# Side-chain swaps in a minibinder against a Haloferacales winged helix-turn-helix regulator

The target is a winged helix-turn-helix transcriptional regulator from Haloferacales, possibly a single domain of the full protein. Its site combines an exposed strand near the C-terminus with a helical surface near the N-terminus.

Target sequence: MLQVLSSESAQQILSTLKAKPKTASEIAKSVDQSVQNVSYHLDRLCDAELITPTETWYSEKGTEMTVYALAADRLVVTFEDTTD

Starting binder, 75 residues: SSNSVSFEFDLPAFTVGEPMPVIARAPDGSVLNRFGIPTDPLPGESDDEFAQRFMASVQAEVERSLALLAELRRQ

This is the structural model for those sequences.
């Protein structure tokens, strides 16, 4: 989950989203990466709850165009001590 | 066991090239520690090597925070 933060691509995506929410295509253009690479990192960032979808648009053929933003709330992860 | 710590990641404060800012809290909400998790790979470090070091840094901060919690409970 948190390992996604070790990726330079993931860090660049988070940085570009600080300015405003963006689609995968807008992010790809901003960080000069392929849409496929950006989409991979967006999925991991969503799974880690570091970003969130804010809007979803659909093309005529039903292609999803999701707008992503930084998570509005602080991300909180709880760690348990297993050494009873 | 009731021993746990919570890490709050301050995403709006994060800047590329700087450590990821984190607040560690006890279960009652009191602050145990404030730290940064390094996000910069070392020269020549592969993506996989850095990912492992990043997660090791997280785990080290977890162990430190749990130790601080245990010390406070002894007092």
């Amino acid at each position: 989950m948190l390992q996604v933060l070790s990726s330079e691509s993931a860090q660049q995506i988070l940085s570009t989203l600080k300015a405003k929410p963006k689609t995968a295509s807008e992010i790809a253009k901003s960080v000069d990466q392929s849409v496929q690479n950006v989409s991979y990192h967006l999925d991991r960032l969503c799974d880690a709850e570091l970003i969130t979808p804010t809007e979803t648009w659909y093309s005529e053929k039903g292609t999803e165009m999701t707008v992503y933003a930084l998570a509005a709330d602080r991300l909180v992860v709880t760690f348990e001590d297993t050494t009873d | 066991s009731s021993n746990s710590v919570s890490f709050e990641f301050d995403l709006p404060a994060f800047t590329v090239g700087e450590p990821m800012p984190v607040i560690a809290r006890a279960p009652d909400g009191s602050v145990l520690n404030r730290f940064g998790i390094p996000t910069d790979p070392l020269p020549g470090e592969s993506d996989d090597e850095f990912a492992q070091r990043f997660m090791a840094s997280v785990q080290a901060e977890v162990e430190r925070s749990l130790a601080l919690l245990a010390e406070l409970r002894r007092q």

The binder's first strand pairs with the target's strand through backbone hydrogen bonds to target L75, V77 and F79, while its helix and loops reach the helical surface. Every structure and every effect on binding described here comes from computation, not experiment.

Each variant is built on and compared with the reference, the best design up to that point. Swaps carry forward only when their variant becomes the reference.

## S1→D, F14→I and F54→W

Binder S1 has no stable contact. Loop residue F14 rests on target Q11 and hydrogen-bonds through its backbone to target K18, while helix residue F54 covers target L5 and S6. Together, the swaps are predicted to be strongly unfavorable for binding.

The variant cannot be placed reliably on the target. Reshaping two aromatic contacts may spoil the fit, but no single swap can be blamed.

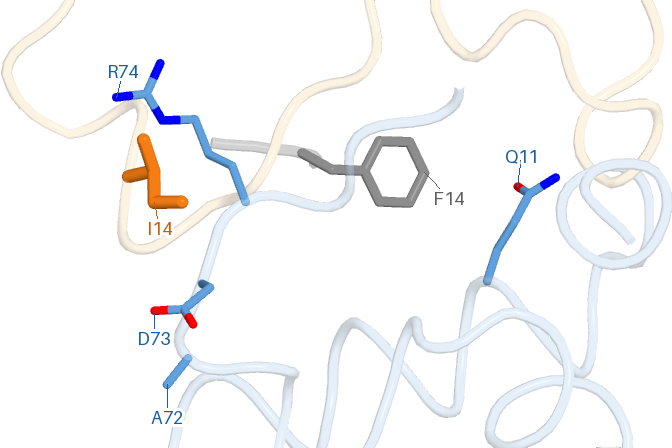
F14→I laid onto the reference pose near target Q11, D73 and R74, with the old side chain gray, the new one orange and target residues blue. These views use one predicted model apiece and draw its polar contacts as dashes; the description keeps to bonds found in a majority of the models.

## S6→Q

Binder S6, in the first strand, hydrogen-bonds to target T78. The model suggests that S6→Q leaves affinity about where it was.

Glutamine lies against target V76 and T78, so added packing may offset the lost hydrogen bond.

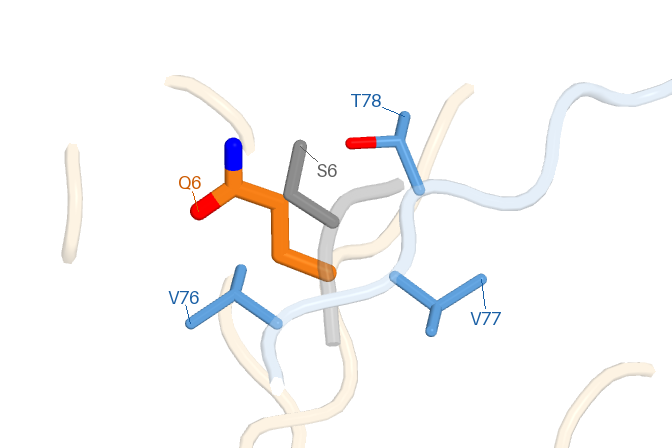
S6→Q beside target V76, V77 and T78.

## F9→D

Binder strand residue F9 nestles among target L2, L75 and V77, pairing its backbone with L75. F9→D probably impairs binding severely, according to the prediction.

No dependable bound structure emerges. Aspartate would put a charge in a hydrophobic patch while filling much less of it, a likely double cost.

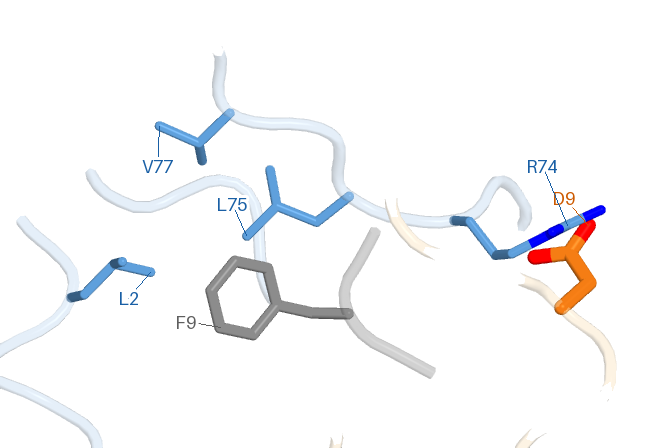
F9→D laid onto the reference pose among target L2, L75 and V77.

## F7→R

On the same strand, binder F7 pairs with the backbone of target V77 and leans on target F79. Binding-wise, the F7→R variant is predicted to be badly impaired.

Its placement is uncertain. Arginine's charged tip is presumably a poor partner for the nonpolar surface around target F79.

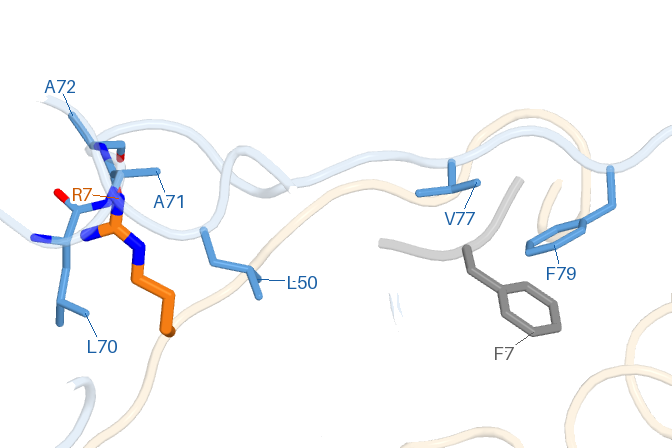
F7→R laid onto the reference pose near target L50, V77 and F79.

## R25→E, F50→S and F54→S

Binder R25, in the second strand, sits near the similarly charged target R74. In the binder helix, F50 touches target S6, and F54 touches target L5 and S6. As a result of these swaps, predicted affinity is lost.

The model settles on no clear complex. Removing two large nonpolar side chains may outweigh any relief of charge repulsion, though the effects cannot be separated.

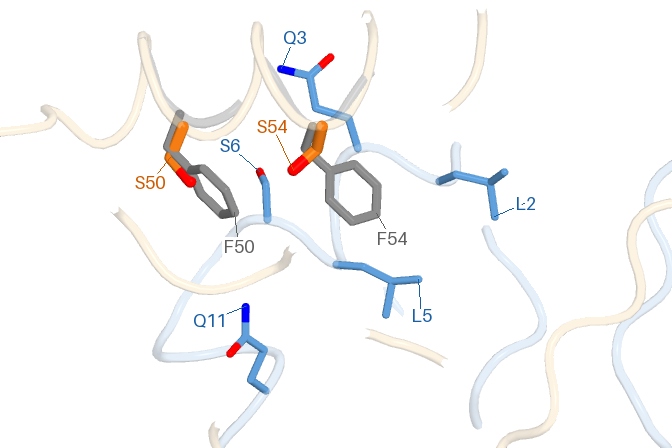
F50→S and F54→S laid onto the reference pose near target L5, S6 and Q11.

## S1→N, F9→L and V62→W

Binder S1 makes no lasting contact, F9 sits against target L2, L75 and V77, and helix residue V62 meets target F79. The combination is computed to be highly unfavorable for binding.

There is no trustworthy pose to inspect. Leucine may underfill the space left by phenylalanine, or tryptophan may crowd target F79.

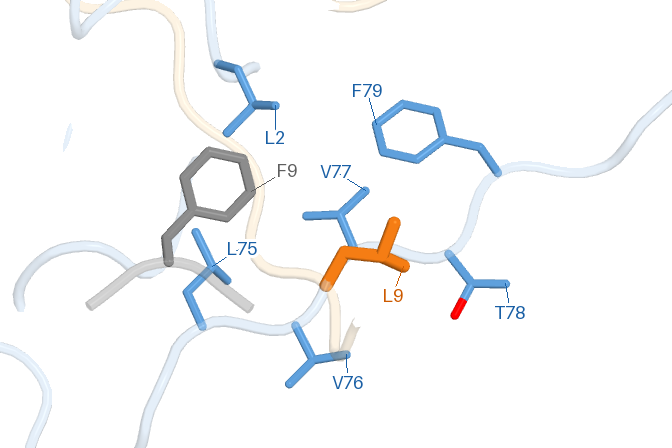
F9→L laid onto the reference pose near target L2, L75 and V77.

## P12→R

Binder P12, in the loop after the first strand, only grazes target K18. The model suggests that P12→R leaves affinity far higher than before, and this variant becomes the reference.

Arginine forms a salt bridge with target D73 and a hydrogen bond to the backbone of target K18. The backbones of binder L11 and R12 also bond to target D73, and binder T15 bonds to target K18, although a few packing contacts elsewhere lapse. The gain plausibly has two sources: arginine spans both parts of the site, and removing proline frees the backbone to extend the strand pairing.

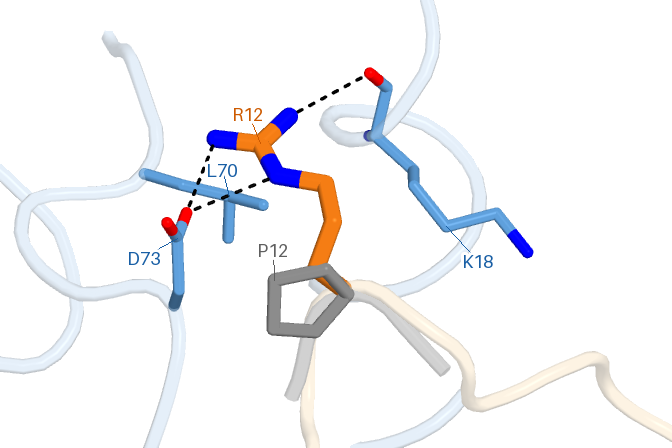
P12→R with target K18, L70 and D73.

## S4→T, F7→L and E8→A

Along the binder strand, S4 touches target E80, F7 touches target F79, and E8 forms a salt bridge with target R74. These swaps probably make little difference to modelled binding.

Threonine and leucine keep their predecessors' contacts. Alanine gives up the salt bridge, while binder D10 comes against target R74. The bridge appears dispensable in this combination, as does an aromatic ring at binder position 7.

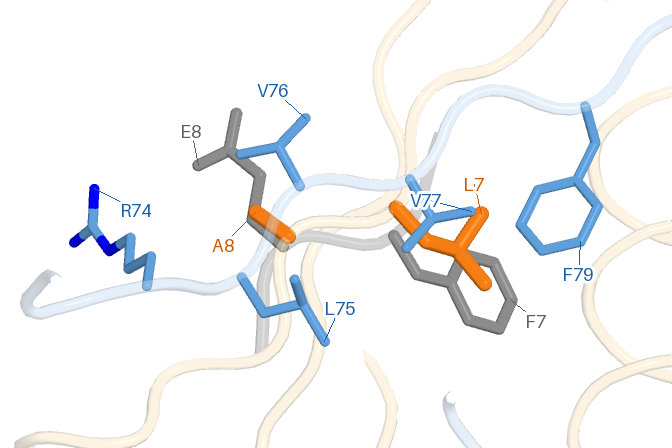
F7→L and E8→A opposite target R74, V76, V77 and F79.

## M20→F, D40→V and P41→R

Binder M20, in the second strand, contacts target L5 and Q11. In a binder loop, D40 has no regular partner and P41 brushes target E8. In predicted binding, this variant is essentially unchanged.

Phenylalanine keeps only the contact with target L5, and neither new loop residue engages the target consistently, which may explain the lack of gain.

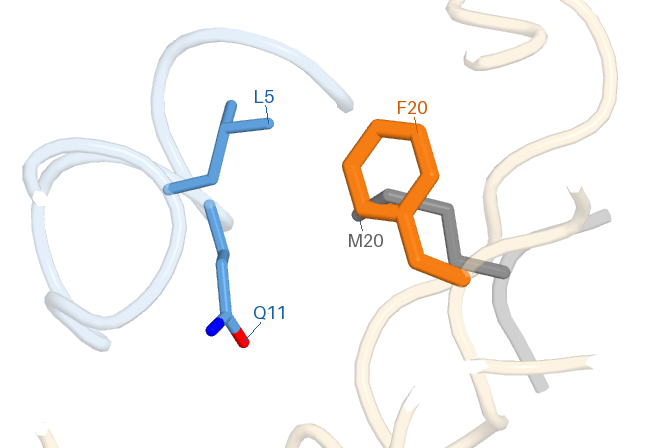
M20→F beside target L5 and Q11.

## F9→E

In the current reference, binder F9 contacts target L2, L5, L75 and V77. As a result of F9→E, much of the predicted affinity is lost.

Glutamate retains the backbone bond to target L75 but none of the packing. Together with F9→D, this suggests that strand pairing cannot substitute for a hydrophobic side chain here.

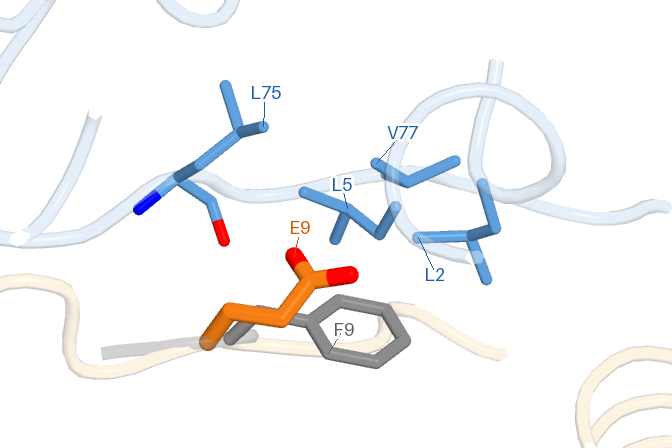
F9→E among target L2, L5, L75 and V77.

## P41→Y

Binder loop residue P41 makes only glancing contact with target E8. P41→Y is predicted to be unfavorable for binding.

Tyrosine lies against target E8, and binder F50 shifts from that residue to target S6. Other contacts are added too, so the contacts do not readily explain the decline.

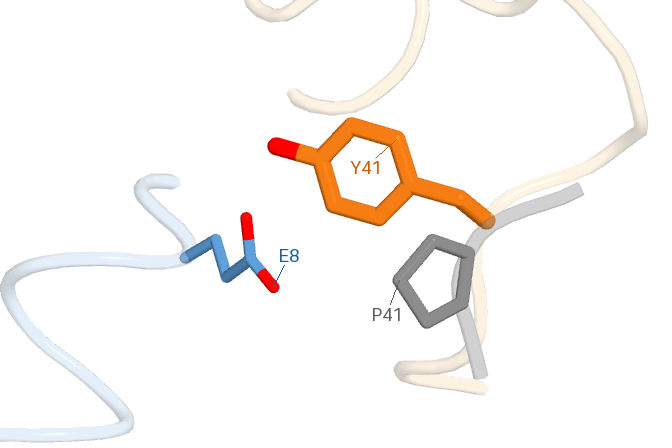
P41→Y next to target E8.

## D47→E

Binder helix residue D47 holds a negative charge near target E8. The model suggests that D47→E leaves affinity roughly where it was.

Glutamate just reaches target S7. Keeping the same charge at the edge of the interface seems to matter little.

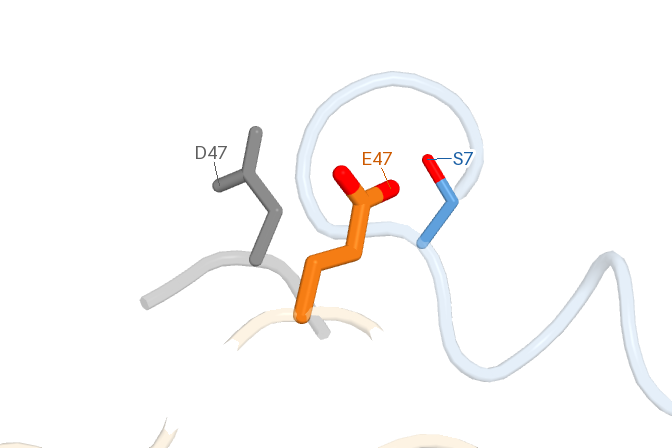
D47→E next to target S7.

## L11→Y

Binder loop residue L11 touches target L5 and shares a backbone hydrogen bond with target D73. L11→Y is expected to impair binding greatly.

Tyrosine contacts target L14, L50, L70 and D73 through L75, and hydrogen-bonds to the backbones of target L50 and A72. However, the backbone bond to target D73 disappears. Accommodating the ring may distort the loop, at a cost the extra contacts do not repay.

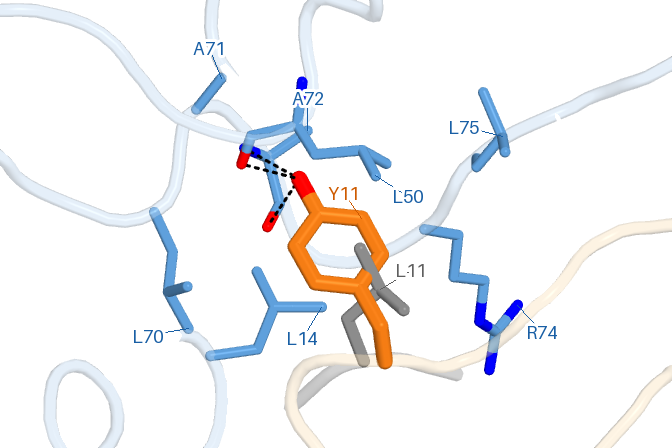
L11→Y among target L14, L50, L70, A72 and L75.

## V5→E, E8→R and A51→I

In the binder strand, V5 pairs with the backbone of target F79 and E8 bridges to target R74. Binder helix residue A51 touches target S6. Binding-wise, the variant is severely impaired in the model.

No reliable pose is found. Possible causes include a charge beside target F79, repulsion from target R74 and crowding at target S6, none tested alone.

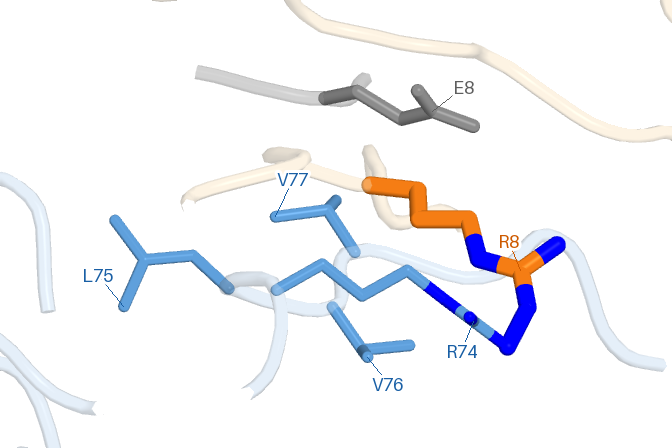
E8→R laid onto the reference pose opposite target R74 through V77.

## V16→A, P41→R and M55→L

In the binder's loops, V16 rests on target Q12 and S15, and P41 skims target E8. Binder helix residue M55 contacts target L2 and S6. As a result of these swaps, predicted affinity is gained, and all three join P12→R in the reference.

Alanine stays against target Q12 and forms a backbone hydrogen bond to target S15. Arginine makes a salt bridge with target E8, while leucine preserves methionine's contacts. The new polar bonds may explain the gain, but the credit belongs to the set: P41→R made no such bridge alongside M20→F and D40→V.

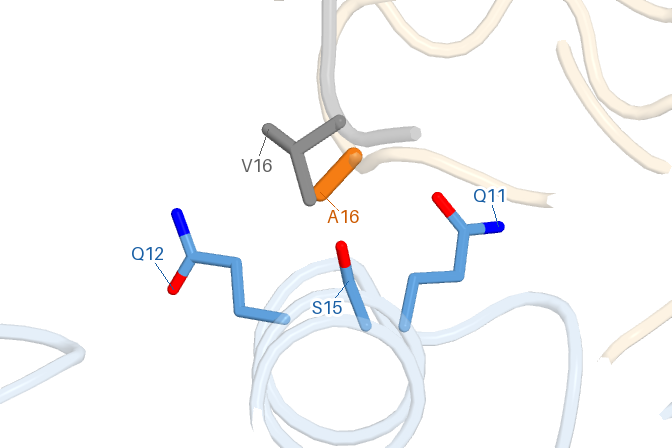
V16→A beside target Q11, Q12 and S15.

## F7→M

Binder F7 still pairs with target V77 and leans on target F79. F7→M is predicted to be about neutral for binding.

Methionine keeps both interactions. With leucine tolerated and arginine disfavored, the position appears to need nonpolar bulk more than a particular shape.

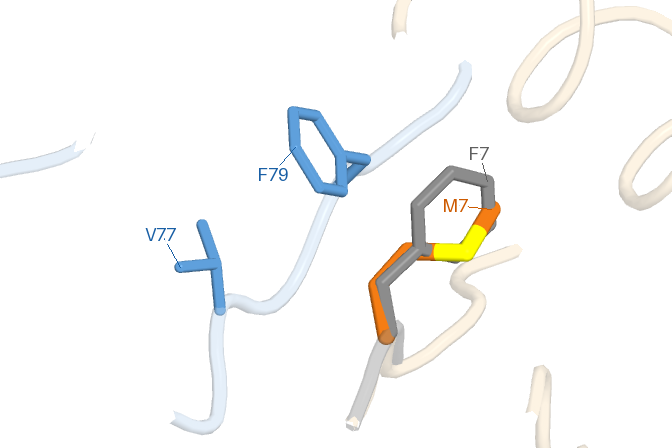
F7→M beside target V77 and F79.

## A13→K

Binder loop residue A13 has only marginal contact with target K18. The model suggests that A13→K leaves affinity much as it was.

Lysine's contact is equally faint, so its charge presumably stays in solvent.

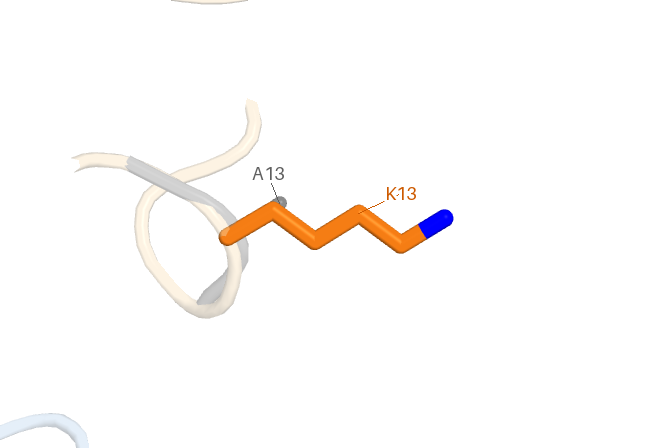
A13→K, with no target residue close enough to be drawn.

## What the predictions favor at this site

The best design carries P12→R, V16→A, P41→R and M55→L. Its interface is modelled with confidence, and its predicted binding is far better than that of the start.

Final binder: SSNSVSFEFDLRAFTAGEPMPVIARAPDGSVLNRFGIPTDRLPGESDDEFAQRFLASVQAEVERSLALLAELRRQ

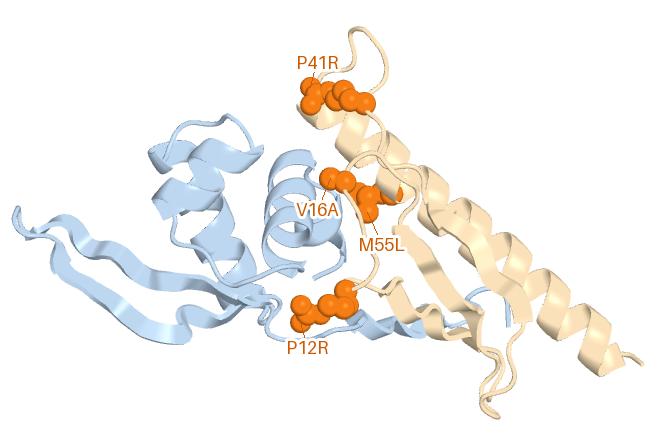
The whole final complex, with the target pale blue, the binder pale orange and side chains that differ from the start as orange spheres.

The predictions favor a binder strand paired along target L75 to F79, with phenylalanine at binder position 9 and a sizeable nonpolar side chain at position 7. In the following loop they favor leucine over tyrosine at position 11, and arginine at position 12 to link target D73 and K18.

Against the target's helices, they favor binder A16, R41 and L55 as a set. Binder F14, F50 and F54 seem worth keeping, although they are changed only in combinations. Binder positions 6, 13 and 47 tolerate the single swaps tried.

The clearest things to avoid are charges at binder positions 7 and 9, and tyrosine at positions 11 and 41, where added contacts come with weaker predicted binding.